Client: The target is a DUF2958 domain-containing protein from a Cryomorphaceae bacterium: MKLLTPELQQRFDEVGDQAEKPDPLVIAKFFDPVGSAIWYATRYNPDNNQCYGYITVKGYNDWGYFSMKALQNIKRPLAMSIKRDLSFREKPMSEAVPALKPQIRETQLQRARKETEKEHEPER

The starting nanobody, numbered sequentially, is: QVQLQESGGGLVQPGGSLRLSCAASGTTVLVYVVGWYRQAPGKERELVASIFLERNIKYAESVEGRFTISRDNVKNTLYLQMNSLKPEDTAMYYCRDVLTDSWGQGTQVTVSS

Computed backbone of the complex, before any changes:
């Protein structure tokens, strides 16, 4: 299965950079069909062929970059490869990974406080 | 298939240093969860150090500040720099790729005066 199709790349381009979003849109989900690993992709950089998103592997989880070439080339037992979840609909990271809701909510609140402080600071 | 081969073990005096290497072949192993484990005689295998992605590094408390894990994605190699070695560090050291659940055959580290 080809993971980064022309249609998916176009969708990443349409959504664009999400680095400043506390709850970014998850555009694609990739998974290991014979294991527990999942990649939630939020953006793609064609210059280096990397996505950024949230990765979970056997209880390890964190945000990070991952190479689409490396992901495409992972070989699993029974001639399996990493798959794209074709039933996955785009949704905010907090909905795709509910365990992230507390972290994302805290980031949203911090940014809202910063925006409020900026609106009131010019008088001071 | 991922194949892992450790090297760099040996006999060293207390306070000495060793650098372990783990060469990986087959698939690209370096992007996700890779790590070093050790097993002393009569003990269970324990985590020594791990890297998740490029920045989430974890150390066992007993080695923190003395050991440094790193990797070279170009050479497809995982390293463990071991400084200030103690007799308690004596063990067989293994590298692991967690995604594929692959282990090397191990390299012996012996710290003895």
């Amino acid at each position: 299965m080809k993971l980064l199709t022309p249609e998916l790349q176009q969708r990443f381009d349409e959504v664009g950079d999400q680095a400043e979003k506390p709850d970014p849109l998850v555009i694609a989900k990739f998974f290991d069909p014979v294991g527990s690993a999942i990649w939630y992709a939020t953006r793609y950089n064609p210059d280096n062929n990397q996505c950024y998103g949230y990765i979970t592997v056997k209880g390890y989880n964190d945000w990070g970059y991952f190479s689409m070439k490396a992901l495409q080339n992972i070989k699993r037992p029974l001639a399996m490869s990493i798959k794209r979840d074709l039933s996955f609909r785009e949704k905010p990271m907090s909905e795709a990974v509910p365990a992230l809701k507390p972290q994302i909510r805290e980031t949203q609140l911090q940014r809202a406080r910063k925006e409020t402080e900026k609106e009131h600071e010019p008088e001071r | 298939q991922v194949q892992l081969q450790e090297s760099g073990g040996g006999l060293v005096q207390p306070g000495g240093s060793l650098r372990l290497s783990c060469a990986a072949s087959g698939t690209t192993v370096l992007v996700y969860v890779v790590g070093w484990y050790r097993q002393a005689p009569g003990k269970e295998r324990e985590l020594v150090a791990s890297i998740f992605l490029e920045r989430n590094i974890k150390y066992a408390e007993s080695v923190e500040g003395r050991f440094t894990i790193s990797r070279d994605n170009v050479k497809n190699t995982l390293y463990l720099q071991m400084n200030s070695l103690k007799p308690e560090d004596t063990a067989m050291y293994y590298c692991r790729d967690v995604l594929t659940d692959s282990w090397g055959q191990g390299t012996q580290v012996t710290v003895s005066s």

Consultant: All structures and binding outcomes here are computed predictions, not measurements.

Client: Does Y32G+N56F+V98L in the nanobody cost any binding?

Consultant: Yes, predicted binding falls sharply. Glycine removes the ring that meets target W39 and F66, and phenylalanine cannot keep N56's hydrogen bond to target D62. With no reliable pose, neither these nor V98L can be singled out.

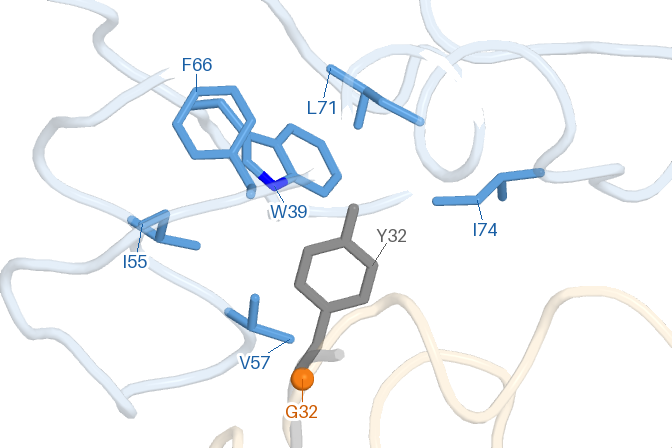
Y32G near target W39 and F66, with the old side chain gray, the new orange and target residues blue. Only one of the repeated predictions is pictured each time, with dashes for its possible hydrogen bonds; a bond that most other predictions lack is treated as absent in the text.

Client: Is the effect of Y32F+V98T+T100S on affinity positive, negative or null?

Consultant: Negative, as predicted. Threonine adds polarity where V98 rests against target K58, while the other mutations remove just a hydroxyl and a methyl. The placement is too uncertain to explain the loss.

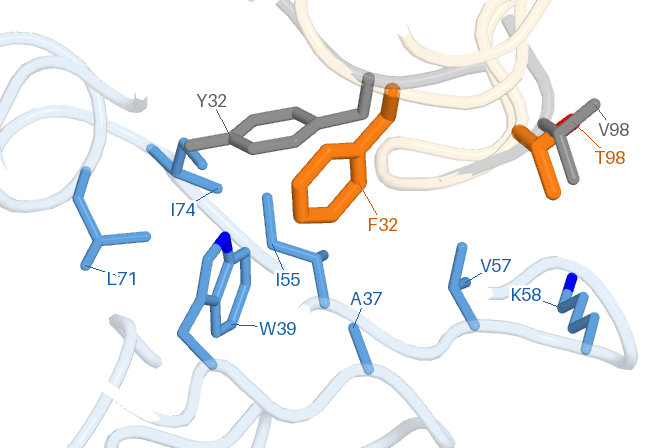
Y32F and V98T near target W39 and K58.

Client: Does V31Q+V98I push affinity up or down?

Consultant: Up, in the prediction, so this candidate becomes the parent sequence. Q31 brushes target S67 and A70, where valine made no steady contact. The larger I98 touches target Y60 as well as K58, and the nanobody's own K58 also settles against Y60. Better enclosure of that ring may help.

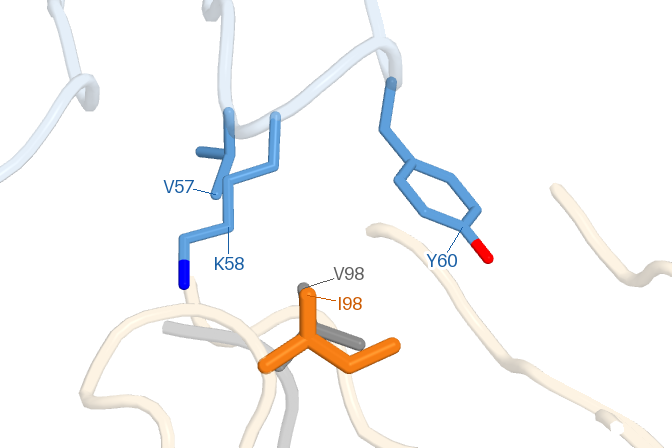
V98I beside target K58 and Y60.

Client: Assess whether G26A+T28R+L53I+K58N damages binding.

Consultant: It does; predicted binding suffers badly. The pose shifts, and N58 loses lysine's contact with target Y60. Leucine 53 lay against target I55 and D62, whereas isoleucine only grazes W39, I55 and Y65. Neither A26 nor R28 engages the target.

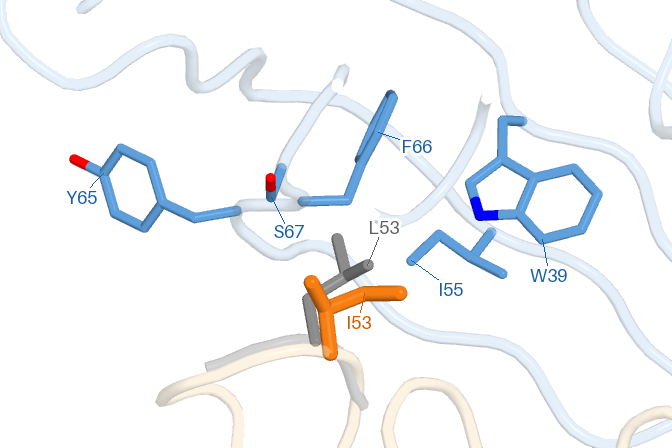
L53I near target W39, I55 and Y65.

Client: Is Q31L+F52W+N56H+D101W favourable for binding?

Consultant: No, it is predicted to be strongly unfavourable. F52 nestles among target I55, V57, Y60, N61 and D62, where tryptophan may be too bulky, and N56's bond to D62 is also at risk. Without a dependable pose, this is conjecture.

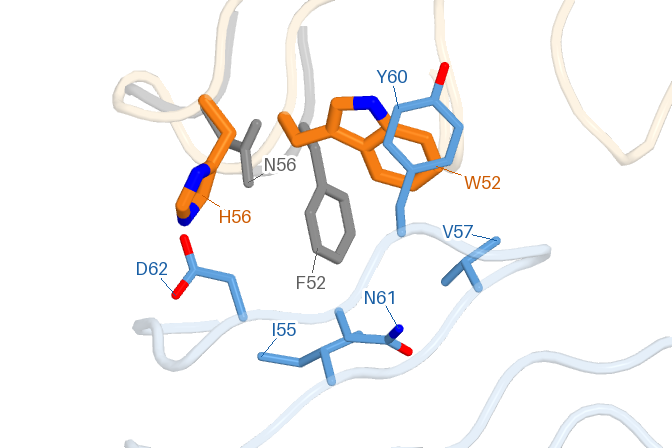
F52W and N56H near target Y60 and D62.

Client: Do we lose binding with Y32Q+F52W+L53I+D101S?

Consultant: Yes, the predicted loss is large. The candidate replaces Y32's ring, which touches target I74 in the parent sequence, and reshapes both hydrophobic side chains beside target I55. No trustworthy pose emerges to separate their effects.

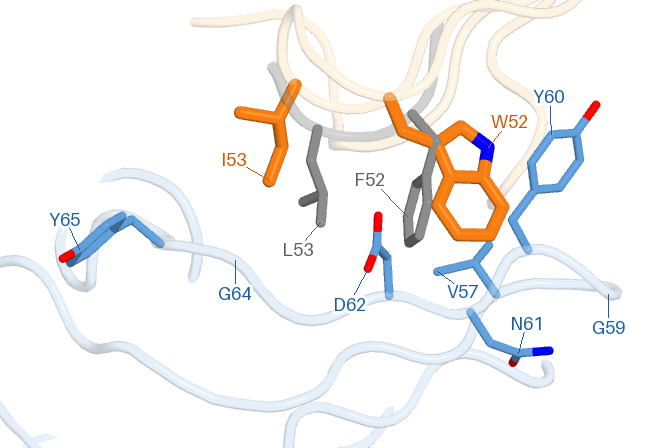
F52W and L53I near target Y60 and D62.

Client: What effect does K58I+I98V have on affinity?

Consultant: A strongly negative one, by prediction. V98 keeps target K58 but no longer reaches Y60, which the nanobody's I58 only skims. S50 also leaves Y60, and N56 loses its bond to target D62. L99's new backbone hydrogen bond to target R76 apparently cannot compensate.

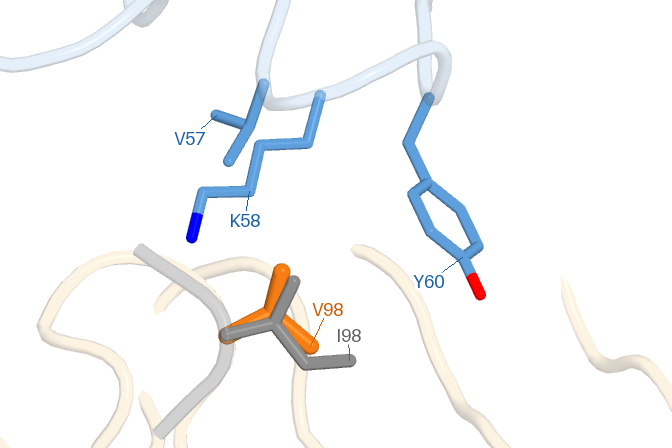
I98V beside target K58 and Y60.

Client: Which way does L53I+R96A+D101T move affinity?

Consultant: Far down, computationally. Removing R96 should relieve repulsion from target K58, but the candidate also removes nearby D101's negative charge and alters L53 beside target I55. No reliable pose shows which matters.

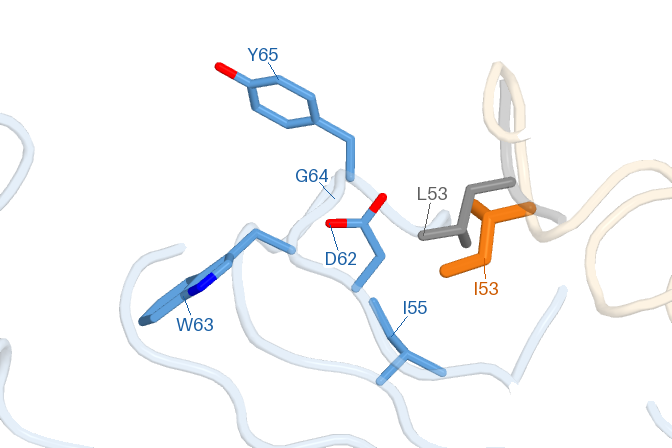
L53I near target I55 and D62.

Client: Assess whether G26A+V33I+K58R+R96F harms binding.

Consultant: It does, severely, in the prediction. R58 hydrogen-bonds to target G59's backbone, and D101 gains a salt bridge to target K58 as R96's charge disappears. However, I33 loses target Y60, L53 and N56 lose D62, and L99 loses V57. Those losses seem to outweigh the polar gains.

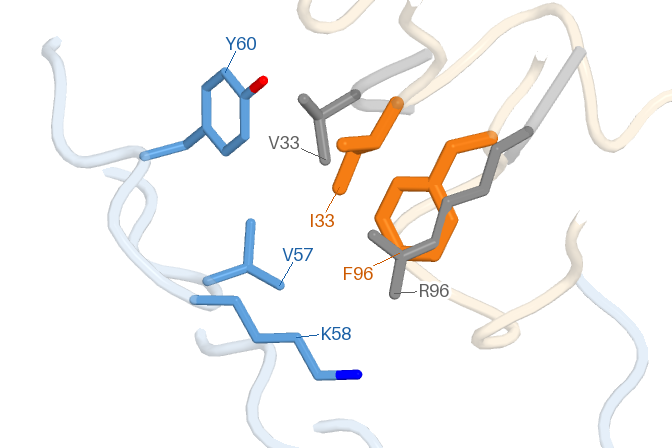
V33I and R96F near target V57, K58 and Y60.

Client: Is L30F+Y32F+V33A+V34A a favourable change?

Consultant: Yes, it is predicted to be favourable, and becomes the parent sequence. Where tyrosine touched target I74, F32 sits among W39, A70, L71 and I74, a hydrophobic pocket suited to a ring without a hydroxyl. A33 keeps target V57 but gives up Y60, and positions 30 and 34 make no steady contact. Y32F also appeared in a losing candidate, so its companions may matter.

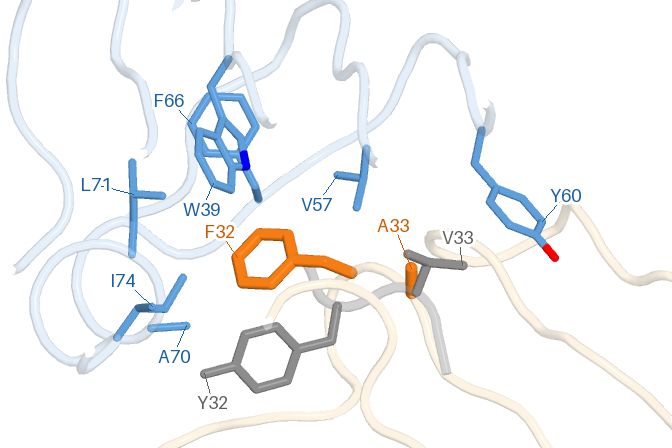
Y32F and V33A near target W39, V57, L71 and I74.

Client: Does T27N+S50D+F52L+T100S cost any binding?

Consultant: Yes, a great deal of predicted binding. D50 loses serine's hydrogen bond to target Y60, L52 retains only Y60 from phenylalanine's broad patch, and S100 loses the backbone bond to target R76. N27 makes no steady contact, and the shifted pose takes F32 off target A70 and L71.

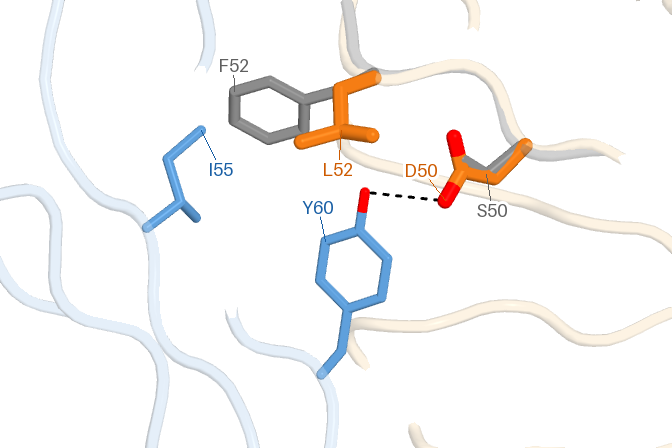
F52L and S50D near target I55 and Y60.

Client: Is L53V+L99D+D101E positive, negative or null for affinity?

Consultant: Strongly negative, as modelled. L99 lay against target W39, V57 and I74. Aspartate bonds to target S36 and R76 instead, but abandons W39 and I74 and approaches the like-charged D32, probably a poor trade. The pose shifts, V53 loses target D62, and E101 lacks the salt bridge to target K58.

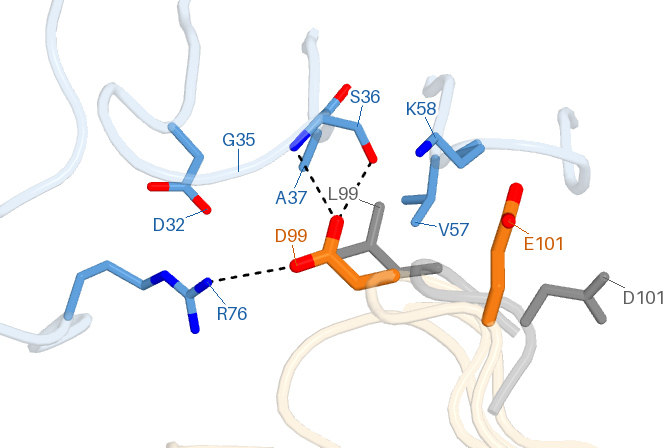
L99D and D101E near target D32, S36, K58 and R76.

Client: Does G26E+T27D+Q31H+F52V raise or lower affinity?

Consultant: It lowers predicted affinity greatly. V52 keeps target Y60 and D62 but loses I55, V57 and N61, suggesting it is too small. E26 and D27 make no steady contact despite the positive target K75 nearby, while H31 still meets target A70.

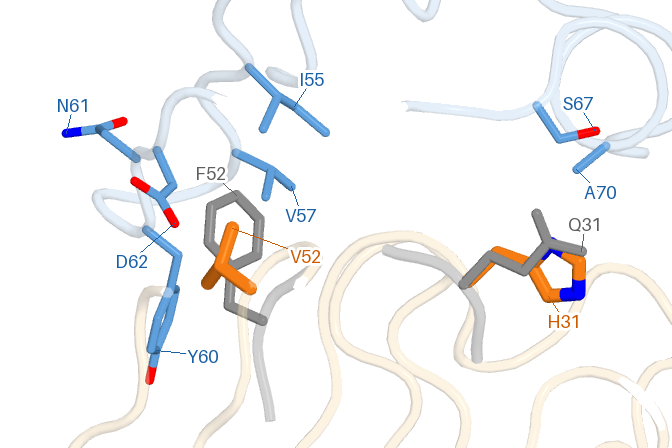
F52V and Q31H near target Y60, D62 and A70.

Client: Assess whether T27L+F32V+R55V damages binding.

Consultant: It does; predicted binding drops steeply. V32 keeps target W39 and I74 but loses A70 and L71, probably underfilling the pocket. L27 makes no steady contact, and although V55 finds target Y65, the shifted pose separates I98 from target K58 and L99 from W39.

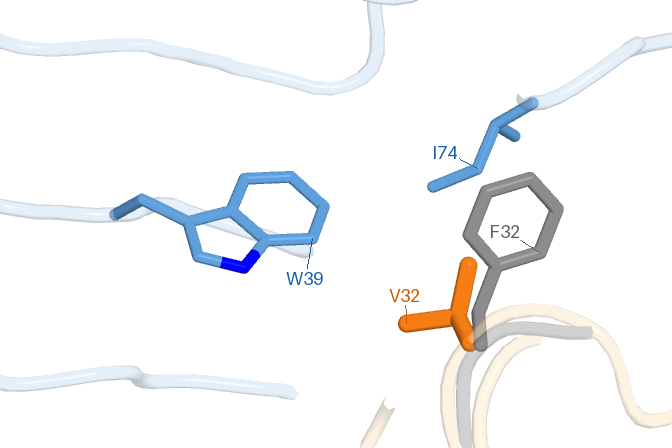
F32V beside target W39 and I74.

Client: Would T27N+T28D+V29S be favourable?

Consultant: Yes, it is favourable in the prediction and becomes the parent sequence. T27 only grazed target N73 and K75, whereas N27 rests against I74 and K75 and hydrogen-bonds to K75's backbone. D28 keeps target A70 and adds a hydrogen bond to N73, and S29 newly touches I74. Short polar side chains seem to suit this edge together, since N27 made no steady contact in an earlier combination.

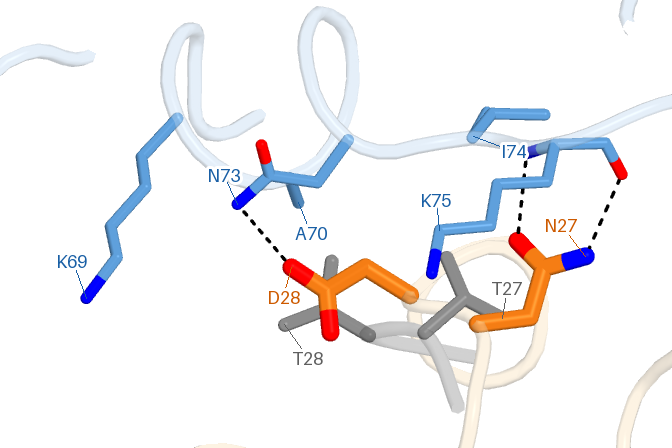
T28D and T27N near target N73, I74 and K75.

Client: Does G26D+F52Y cost us binding?

Consultant: Yes, predicted binding falls heavily. D26 loses glycine's backbone hydrogen bond to target K75, perhaps because the loop needs glycine's flexibility. Y52 hydrogen-bonds to the backbone of target V57 and Y60 but leaves I55, N61 and D62, while L53 also loses I55. Either mutation could be responsible.

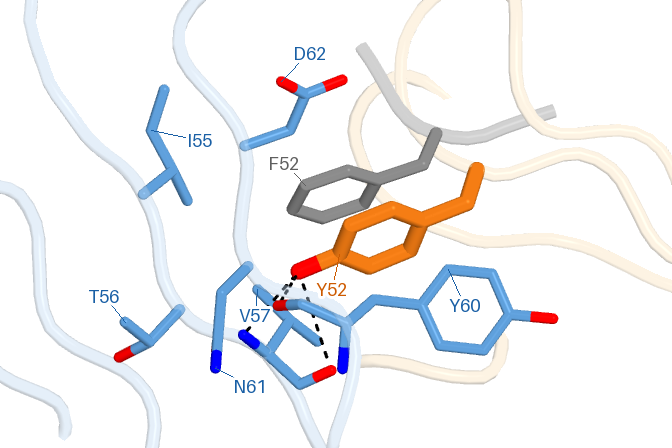
F52Y near target I55, V57 and Y60.

Client: Which design is best overall?

Consultant: The one combining V31Q+V98I, L30F+Y32F+V33A+V34A and T27N+T28D+V29S. It has a confidently modelled interface and is predicted to bind far better than the start: QVQLQESGGGLVQPGGSLRLSCAASGNDSFQFAAGWYRQAPGKERELVASIFLERNIKYAESVEGRFTISRDNVKNTLYLQMNSLKPEDTAMYYCRDILTDSWGQGTQVTVSS

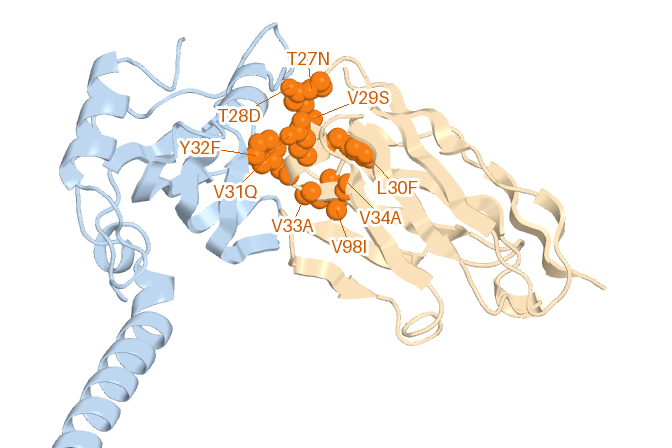
The final complex, with the target pale blue, the nanobody pale orange and mutated side chains as orange spheres.

Client: What does this target want from a binder?

Consultant: The predictions favour hydrophobic side chains of the right shape: F32 in the target's W39, A70, L71 and I74 pocket, F52 and L53 around target I55 and D62, and L99 against target W39 and V57. They favour surrounding target Y60 with the nanobody's S50, K58 and I98. At the edges, they favour hydrogen bonds from G26's backbone and N27 to target K75, D28 to N73, and N56 to D62.

They disfavour candidates that replace F52 or L53, remove the ring at 32, put a charge at 99 or give 26 a side chain, and new polar bonds do not rescue those that lose these hydrophobic contacts. Every candidate combines mutations, so each single-position preference remains an inference.